# A nanobody against the cell wall protein PhiA

The surface that this nanobody covers on PhiA, a cell wall protein from Trichoderma, consists mostly of glycine-rich loops, with a few residues from neighboring strands. All structures and binding effects described here are computed, and none has been measured.

Target sequence: MKFQIISAVSLLLSSVTAAPPPALRTFDVMALHSASPIHFAQMSAARSGLFLNLPQQNATCKGESSGHATFYIANEELVLYSCEGEKQKVFVDRSGMGQGIVGYITGSQSLPRYGESKGWRVDKDKNLFFKDAGLIACPHSIDGSWRIWLGLGFTAPGGNKDCLGMSARTLDNKTPISCHYT

Starting binder: QVQLVESGGGLVQAGGSLRLSCAASGADFSDFLMTWFRQAPGKEREFVAAVRWSVGVTTYLPSVKGRFTISRDNAKNTVYLQMSSLKPEDTAVYYCGGRFLDEYGIPLGKEYWGQGTQVTVSS

A model of the two together, with the target as the first chain:
């Protein structure tokens, strides 16, 4: 006669660890500058920079890309939207040597020496800022695009002339496509 | 090895003029953004002027625009800061520095700095 002792220890691991995080606001960015070549241009990301009117953003996406970049803000950091893969964080360099350069780092890359990633915000009118500074666009970049810089009052940041101020209007994107920008 | 050497600092009366030089050596500087900074006692280092070497595009701190002129001499690998209408508030150590840029004007990596030259403007 074999005694079968069935010890049923029901340890219900309730999911008390965390509720799902609240949905992040994911958004695209549109440049507003009436009567200019950048008016209504949507921002894209490539080669560690942000651009307007870039014909090909060279992203690897999990679906059909719009050709534009999608972002969210978490802990004051502007992040390129991706469901999987390495995180891509936007930084600025406000030093006189950086002159308002805007770029992004991928994964475990370090910020540049004077790079800052915290201070991104959207105001009540849905416009994107870094602390108290708005964005500007400088022409004659990759494939005739305009590169995004932080507006710090330099007349020709990085030796780039004819830059234009802009409003960086954030537009809700409730169906973002996961991309890795290269 | 890249080296930047400032010269031309000194004592000058208010309203006077002074010309600073930054001699560059140890690389091809055609894609270099050469920059002048200044640091007054107890203050942070402040951007003054820059020139993008290959194309000669210049940028100035607003408070010095019209009084200071940055220029370059490619044959001597030297950048100048011509300062005129000097004020006591222009008193500082002046540094040249810079970074290499790619073809799209994007700064590449390493910053280079000179040792500084003292400018003193007396009233």
């Amino acid at each position: 006669m074999k005694f079968q002792i069935i010890s049923a220890v029901s340890l219900l691991l309730s999911s008390v660890t965390a509720a799902p995080p609240p949905a992040l606001r994911t958004f695209d960015v549109m440049a507003l500058h009436s009567a200019s070549p950048i008016h209504f241009a949507q921002m894209s990301a490539a080669r560690s920079g942000l651009f307007l009117n870039l014909p090909q953003q060279n992203a690897t996406c999990k679906g059909e890309s719009s050709g534009h970049a999608t972002f969210y803000i978490a802990n004051e950091e502007l992040v390129l939207y991706s469901c999987e893969g390495e995180k891509q964080k936007v930084f600025v360099d406000r030093s006189g040597m950086g002159q308002g350069i805007v770029g992004y780092i991928t994964g475990s890359q370090s910020l540049p020496r004077y790079g800052e990633s915290k201070g991104w915000r959207v105001d009540k009118d849905k416009n994107l800022f870094f602390k108290d500074a708005g964005l500007i666009a400088c022409p004659h970049s990759i494939d005739g695009s305009w590169r995004i810089w932080l507006g710090l009052g330099f007349t020709a940041p990085g030796g780039n002339k004819d830059c234009l101020g802009m409003s960086a209007r954030t537009l809700d994107n409730k169906t973002p496509i996961s991309c890795h920008y290269t | 090895q890249v080296q930047l050497v400032e010269s031309g600092g000194g004592l000058v009366q208010a309203g006077g003029s002074l010309r600073l030089s930054c001699a560059a050596s140890g690389a091809d500087f055609s894609d270099f953004l050469m920059t002048w900074f200044r640091q007054a006692p107890g203050k942070e280092r402040e951007f003054v002027a820059a020139v993008r070497w290959s194309v000669g595009v210049t940028t100035y701190l607003p408070s010095v625009k019209g009084r200071f002129t940055i220029s370059r001499d490619n044959a001597k690998n030297t950048v100048y800061l011509q300062m005129s209408s000097l004020k006591p508030e222009d008193t500082a150590v002046y540094y040249c520095g810079g970074r290499f840029l790619d073809e799209y004007g994007i700064p590449l990596g390493k910053e280079y700095w000179g040792q500084g030259t003292q400018v003193t403007v007396s009233s």

Residues are numbered sequentially along each chain, without an antibody numbering scheme. At the outset, the binder's CDR1 and CDR2 meet the target loop running from Phe154 to Lys161. Its framework and CDR3 both touch target Met97, and CDR3 reaches on to target Ile101, Ile142 and Arg147. All mutations are in the binder, and each mutant is built on and compared with the current lead, the best design so far.

## 1. Gly105Lys

The complex formed by the target and the binder bearing Gly105Lys is likely no different in stability from the starting one. In CDR3, Gly105 only grazes target Trp149, Gly158 and Asn160, and the lysine merely brushes target Arg47. The pose shifts, and binder Ile106 trades target Arg147 for Ser48. The long side chain seems to be accommodated without finding a useful partner, and the mutation is not kept.

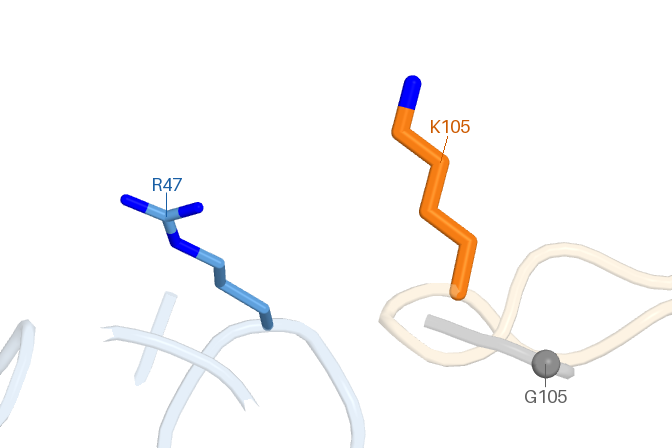
Gly105Lys near target Arg47, with the old binder laid onto the new pose; in the close-ups, old side chains are gray, new ones orange and target residues blue. Throughout, dashed lines are the polar contacts of just the one model drawn; the description keeps to bonds found in a majority of the models.

## 2. Gly97Arg

Gly97Arg, applied to this binder, yields a much looser predicted binder of the target. Gly97 sits at the base of CDR3, in light contact with target Met97, and the mutant has no reliable pose. Binder Phe37, Arg99, Glu111 and Trp113 already surround that methionine, so there may be no room for a large side chain. The starting design stays.

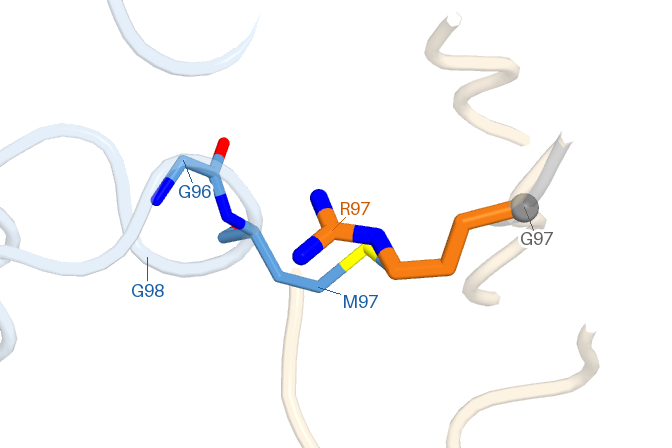
Gly97Arg laid onto the earlier pose, beside target Gly96, Met97 and Gly98.

## 3. Thr59Ser + Glu111Ile

The bottom line on Thr59Ser + Glu111Ile is far poorer predicted binding. In CDR2, Thr59 rests against target Phe154 and hydrogen-bonds to the backbone of Ala156, while Glu111 in CDR3 lies against target Met97 and Tyr114. Serine keeps the hydroxyl but drops a methyl group, and isoleucine replaces a flexible acid with a branched hydrocarbon. The mutant cannot be placed with confidence and is dropped; either change could be responsible.

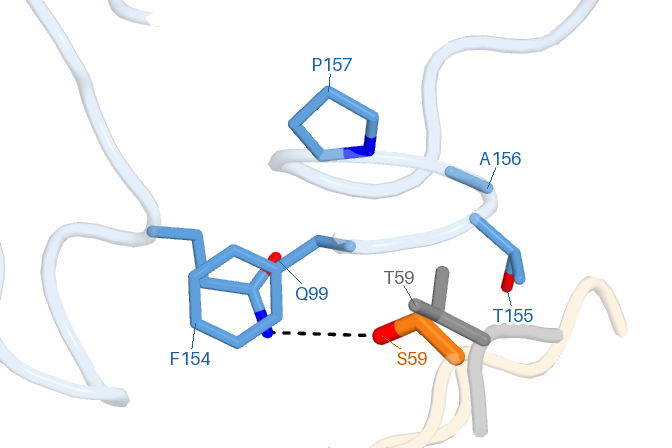
Thr59Ser with target Gln99 and the stretch from Phe154 to Pro157.

## 4. Leu33Ile + Gly97Asp

With Leu33Ile + Gly97Asp, the complex is likely much looser than with the current lead. Leu33 in CDR1 lies against target Gly158, and isoleucine moves its branch closer to the backbone. Aspartate puts a charge beside nonpolar target Met97. No dependable pose emerges, and the pair is discarded. Crowding at binder position 97 would fit both this result and the arginine mutant, although the isoleucine may contribute.

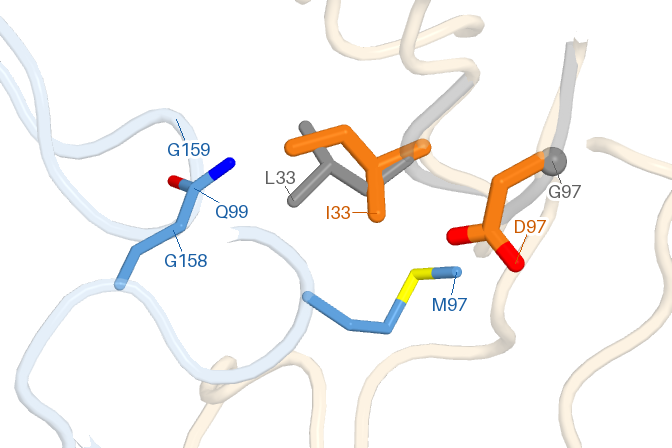
Leu33Ile + Gly97Asp laid onto the earlier pose, with target Met97, Gln99, Gly158 and Gly159.

## 5. Val55Thr

Val55Thr yields a binder that is predicted to hold the target more tightly. Val55 in CDR2 has no persistent target contact, and the threonine just reaches target Gly159. So faint a contact hardly explains the gain, though a hydroxyl may suit this peripheral position better than a methyl group does. This mutant becomes the current lead.

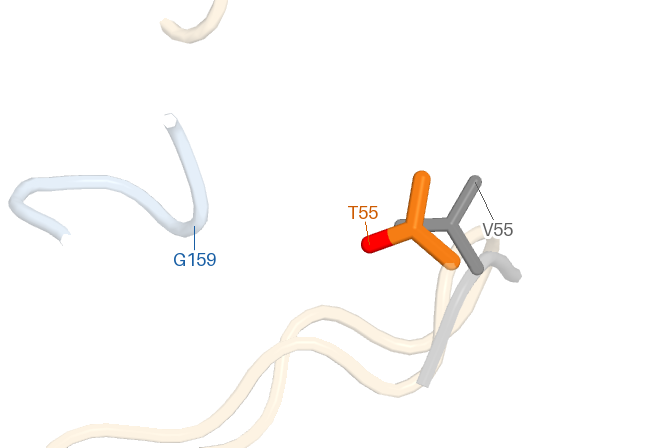
Val55Thr next to target Gly159.

## 6. Thr59Pro

For Thr59Pro, the bottom line is that predicted binding is essentially unaffected. In the current lead, Thr59 hydrogen-bonds to the backbone and side chain of target Thr155. Proline cannot donate such bonds and instead nestles against target Gln99 and Ala156. Meanwhile, binder Tyr60 gains a backbone-to-backbone hydrogen bond with target Thr155, and binder Leu61 settles on target Gly153 and Phe154. These gains plausibly offset the loss, and the lead keeps threonine.

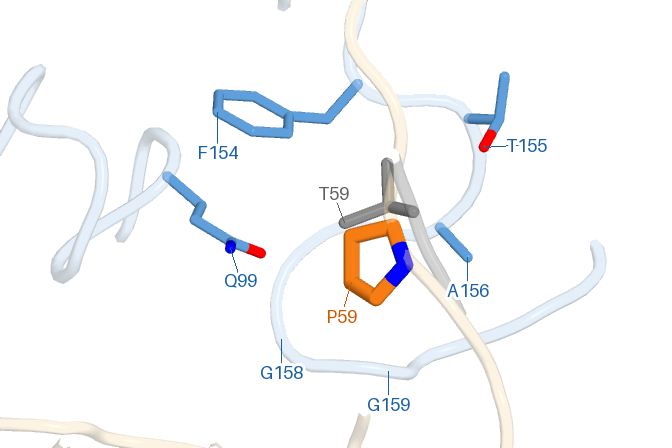
Thr59Pro among target Gln99, Phe154, Thr155 and Ala156.

## 7. Val57Leu + Gly98Leu + Tyr104Arg + Glu111Leu

The complex bearing Val57Leu + Gly98Leu + Tyr104Arg + Glu111Leu is likely far looser than that of the current lead. Val57 in CDR2 normally meets target Gly159 and Lys161. In CDR3, Gly98 skims target Met97, Tyr104 covers target Ser141 and Ile142, and Glu111 adds a salt bridge with target Arg113 to its packing. The mutations remove that acid, swap an aromatic ring for a cation and add bulk near the methionine. With no credible pose, their effects cannot be separated, and none is retained.

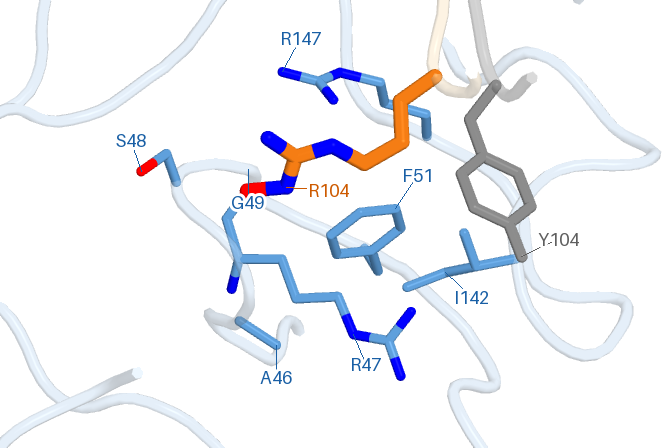
Tyr104Arg with target Arg47, Phe51, Ile142 and Arg147.

## 8. Arg52Val

Arg52Val yields a binder whose predicted affinity is about equal to the current lead's. Arg52 in CDR2 hydrogen-bonds to the backbone of target Gly158 and lies on Gly159, whereas valine only grazes both. Binder Leu33 also loses target Gly158, and binder Arg99 loses its salt bridge with target Asp93, but binder Tyr104 gains a backbone hydrogen bond to target Asn160. The arginine thus appears dispensable, although the lead is unchanged.

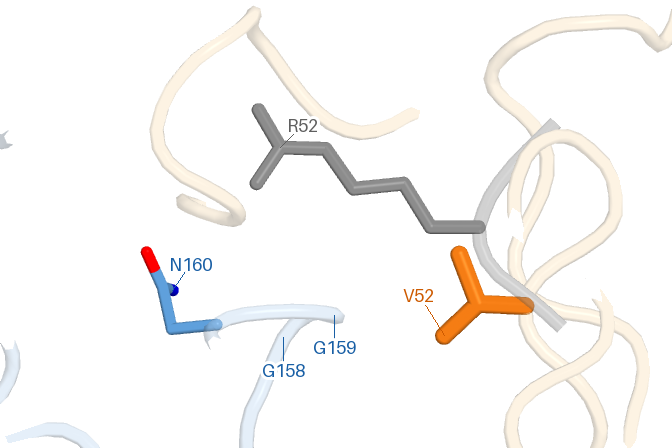
Arg52Val beside target Gly158, Gly159 and Asn160.

## 9. Arg52Ser + Gly105His

The net result of Arg52Ser + Gly105His is poorer predicted binding. Serine makes no lasting contact with the target glycines that Arg52 reached. Histidine only brushes target Gly158, giving up the light contacts of Gly105 with target Trp149 and Asn160. Each position has tolerated another substitution, so the cost could lie in the small polar serine, the rigid ring, or both. The pair is set aside.

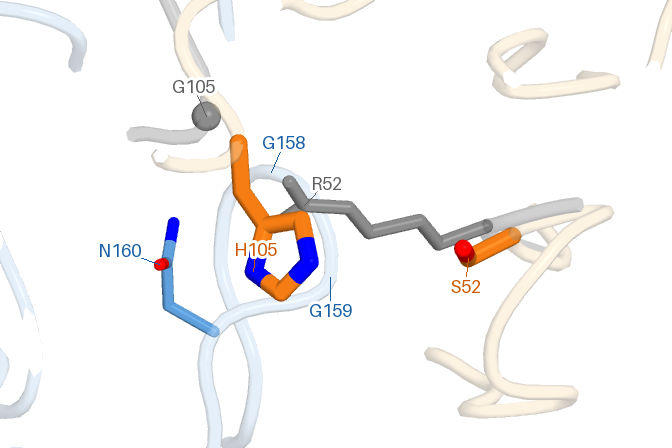
Arg52Ser + Gly105His with target Gly158, Gly159 and Asn160.

## 10. Val57Ile + Gly97Leu + Tyr104Phe + Tyr112Phe

With Val57Ile + Gly97Leu + Tyr104Phe + Tyr112Phe, the complex is likely much looser than with the current lead. Three changes are conservative: an extra carbon facing target Gly159 and Lys161, and hydroxyls removed from Tyr104, over target Ser141 and Ile142, and from Tyr112, which skims target Met97. The mutant has no trustworthy pose and is dropped. Gly97Leu is the natural suspect, given the earlier substitutions there, but it is not tested alone.

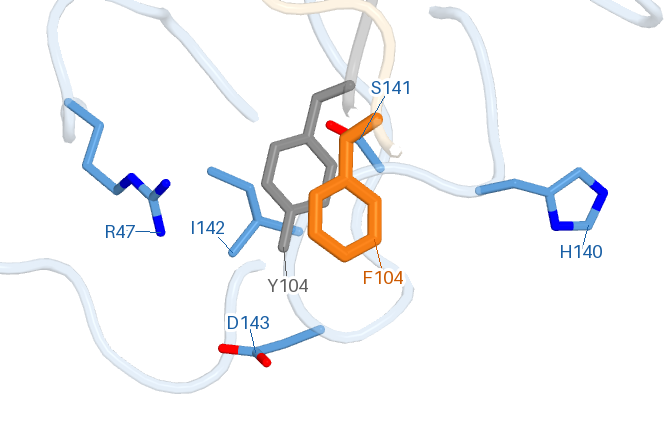
Tyr104Phe near target Arg47, His140, Ser141, Ile142 and Asp143.

## 11. Thr59Tyr + Gly98Glu + Arg99Gln + Tyr104Leu

Thr59Tyr + Gly98Glu + Arg99Gln + Tyr104Leu yields a far looser predicted binder. A bulky ring replaces the threonine bonded to target Thr155, and an acid replaces a glycine next to target Met97. Glutamine cannot reproduce the salt bridge from CDR3 Arg99 to target Asp93, and leucine offers target Ser141 and Ile142 no flat face. The pose is unresolved, so no single cause can be assigned, and the lead stands.

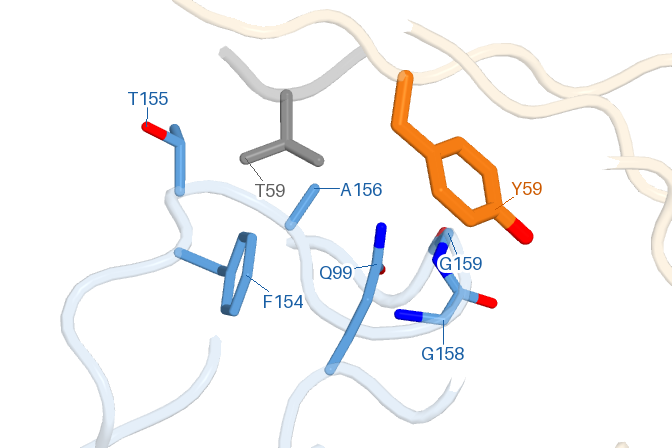
Thr59Tyr with target Gln99, Phe154, Thr155 and Ala156.

## 12. Ile106Val

The bottom line on Ile106Val is improved predicted binding. Though one carbon shorter, valine keeps this CDR3 position against target Ile101 and Arg147. Binder Leu101 now meets target Gly158, and binder Tyr104 gains a backbone hydrogen bond to target Asn160. Binder Leu33 leaves Gly158, and binder Glu111 loses its salt bridge with target Arg113. The smaller side chain may let CDR3 seat more comfortably, and this mutant becomes the current lead.

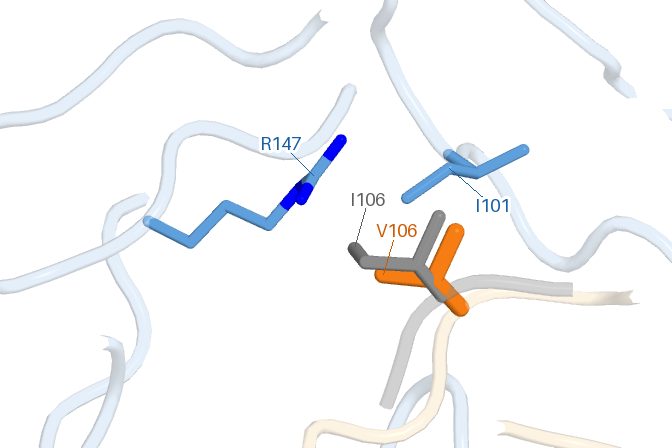
Ile106Val against target Ile101 and Arg147.

## 13. Leu101Tyr + Gly105Leu

The complex bearing Leu101Tyr + Gly105Leu is likely far looser than that of the current lead. Both larger CDR3 residues find partners. Tyr101 exchanges target Gly158 for packing on target Ile101 and a hydrogen bond to the Met97 backbone, while Leu105 presses on target Trp149.

Their neighbors change partners too. Binder Val106 loses target Ile101, and binder Tyr104 gives up target Ser141 and Asn160 while engaging target Arg47. Although binder Leu33 regains target Gly158, the added bulk seems to displace better contacts than it creates. Neither mutation is kept.

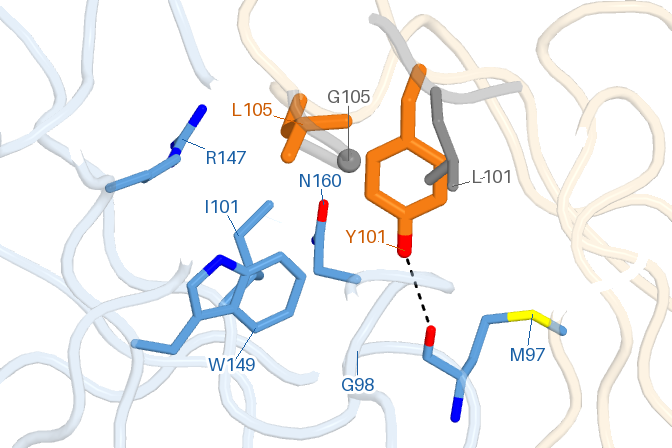
Leu101Tyr + Gly105Leu with target Met97, Ile101, Arg147 and Trp149, the old binder laid onto the new pose.

## 14. Tyr104Gly + Gly105Asp

Tyr104Gly + Gly105Asp yields a looser predicted binder. Gly104 only brushes target Arg47, without the tyrosine's contacts with target Ser141, Ile142 and Asn160, and Asp105 finds no steady partner. The pose shifts, separating binder Val106 from target Ile101 and binder Glu111 from target Tyr114. Gains elsewhere, including a hydrogen bond from binder Arg52 to target Asn160 and the restored salt bridge to target Arg113, apparently fall short. Loss of the ring is a plausible but unisolated cause, and the lead is retained.

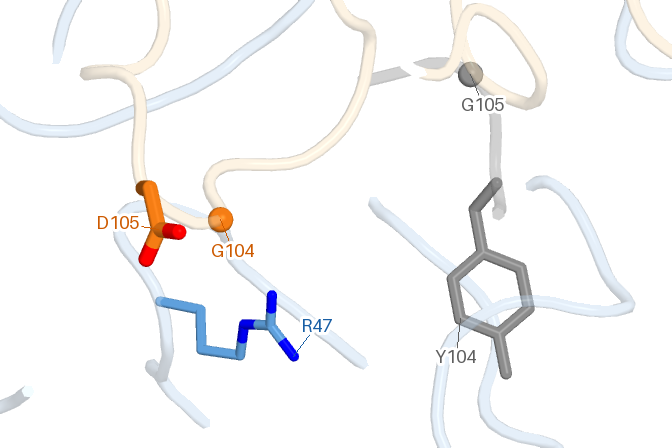
Tyr104Gly + Gly105Asp near target Arg47, with the old binder laid onto the new pose.

## 15. Asp28Thr + Leu101Val

The net result of Asp28Thr + Leu101Val is improved predicted binding. Position 28 in CDR1 stays clear of the target before and after, and shortening Leu101 removes its contact with target Gly158. The contacts do not explain the gain, which could come from the lost negative charge or from reduced crowding in CDR3. Both mutations pass into the current lead.

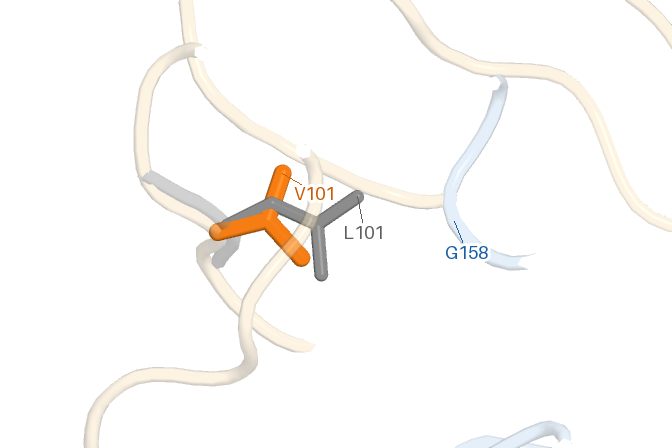
Leu101Val near target Gly158.

## 16. Arg52Leu + Trp53Leu + Thr58Phe + Leu108Arg

The complex bearing Arg52Leu + Trp53Leu + Thr58Phe + Leu108Arg is likely tighter than that of the current lead. Leu52 replaces the arginine's hydrogen bond to target Gly158 with packing on Gly159, where the absence of a side chain lets a hydrocarbon approach the backbone. Also in CDR2, Phe58 touches target Thr155 and Ala156 as lightly as threonine did. Position 53 in CDR2 and position 108 in CDR3 remain without steady contacts. Leu52 makes the clearest interface change, but the credit belongs to the set, which is carried forward whole.

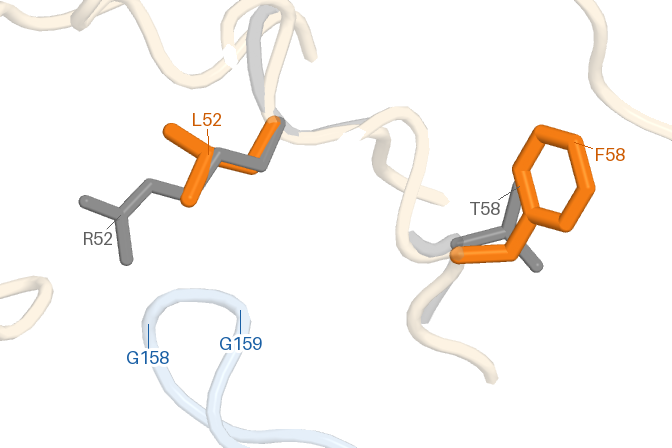
Arg52Leu + Thr58Phe with target Gly158 and Gly159.

## The resulting design

The best design carries Asp28Thr + Arg52Leu + Trp53Leu + Val55Thr + Thr58Phe + Leu101Val + Ile106Val + Leu108Arg. It is predicted to bind far better than the starting binder, with a confidently modelled interface.

Final binder: QVQLVESGGGLVQAGGSLRLSCAASGATFSDFLMTWFRQAPGKEREFVAAVLLSTGVFTYLPSVKGRFTISRDNAKNTVYLQMSSLKPEDTAVYYCGGRFVDEYGVPRGKEYWGQGTQVTVSS

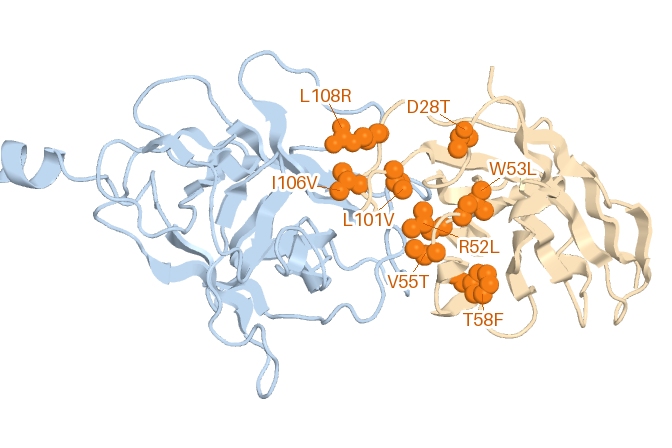
The whole final complex, with the target pale blue, the binder pale orange and the side chains that differ from the start as orange spheres.

## What this target wants from a binder

The predictions favor an aromatic cradle around target Gly96 and Met97, supplied by framework Phe37, Phe47 and Trp113 and joined by CDR3 Glu111, which also meets target Tyr114. Nearby, binder Arg99 pairs with target Asp93. The framework residues are never varied, so their role is inferred from the structure.

Along the target loop from Gly153 to Lys161, the favored design combines aliphatic packing with hydrogen bonds to exposed backbone. Binder Leu52 and Val57 cover target Gly159, binder Thr59 and Tyr60 bond to target Ala156 and Thr155, and binder Leu61 and Pro62 rest on target Gly153. Position 52 also tolerates arginine or valine, and position 59 proline. At the periphery, threonine is preferred to valine at binder position 55.

In CDR3, the predictions favor a compact valine at 106, against target Ile101 and Arg147, with Pro107 alongside. They also support keeping Tyr104 over target Ser141 and Ile142, although it is only ever replaced together with other residues.

The clearest thing to avoid is a side chain at binder position 97, where arginine alone is enough to lose the modelled pose. On weaker evidence from combined mutants, the predictions also disfavor replacing binder Gly98 or Glu111, and enlarging binder positions 101 and 105 together.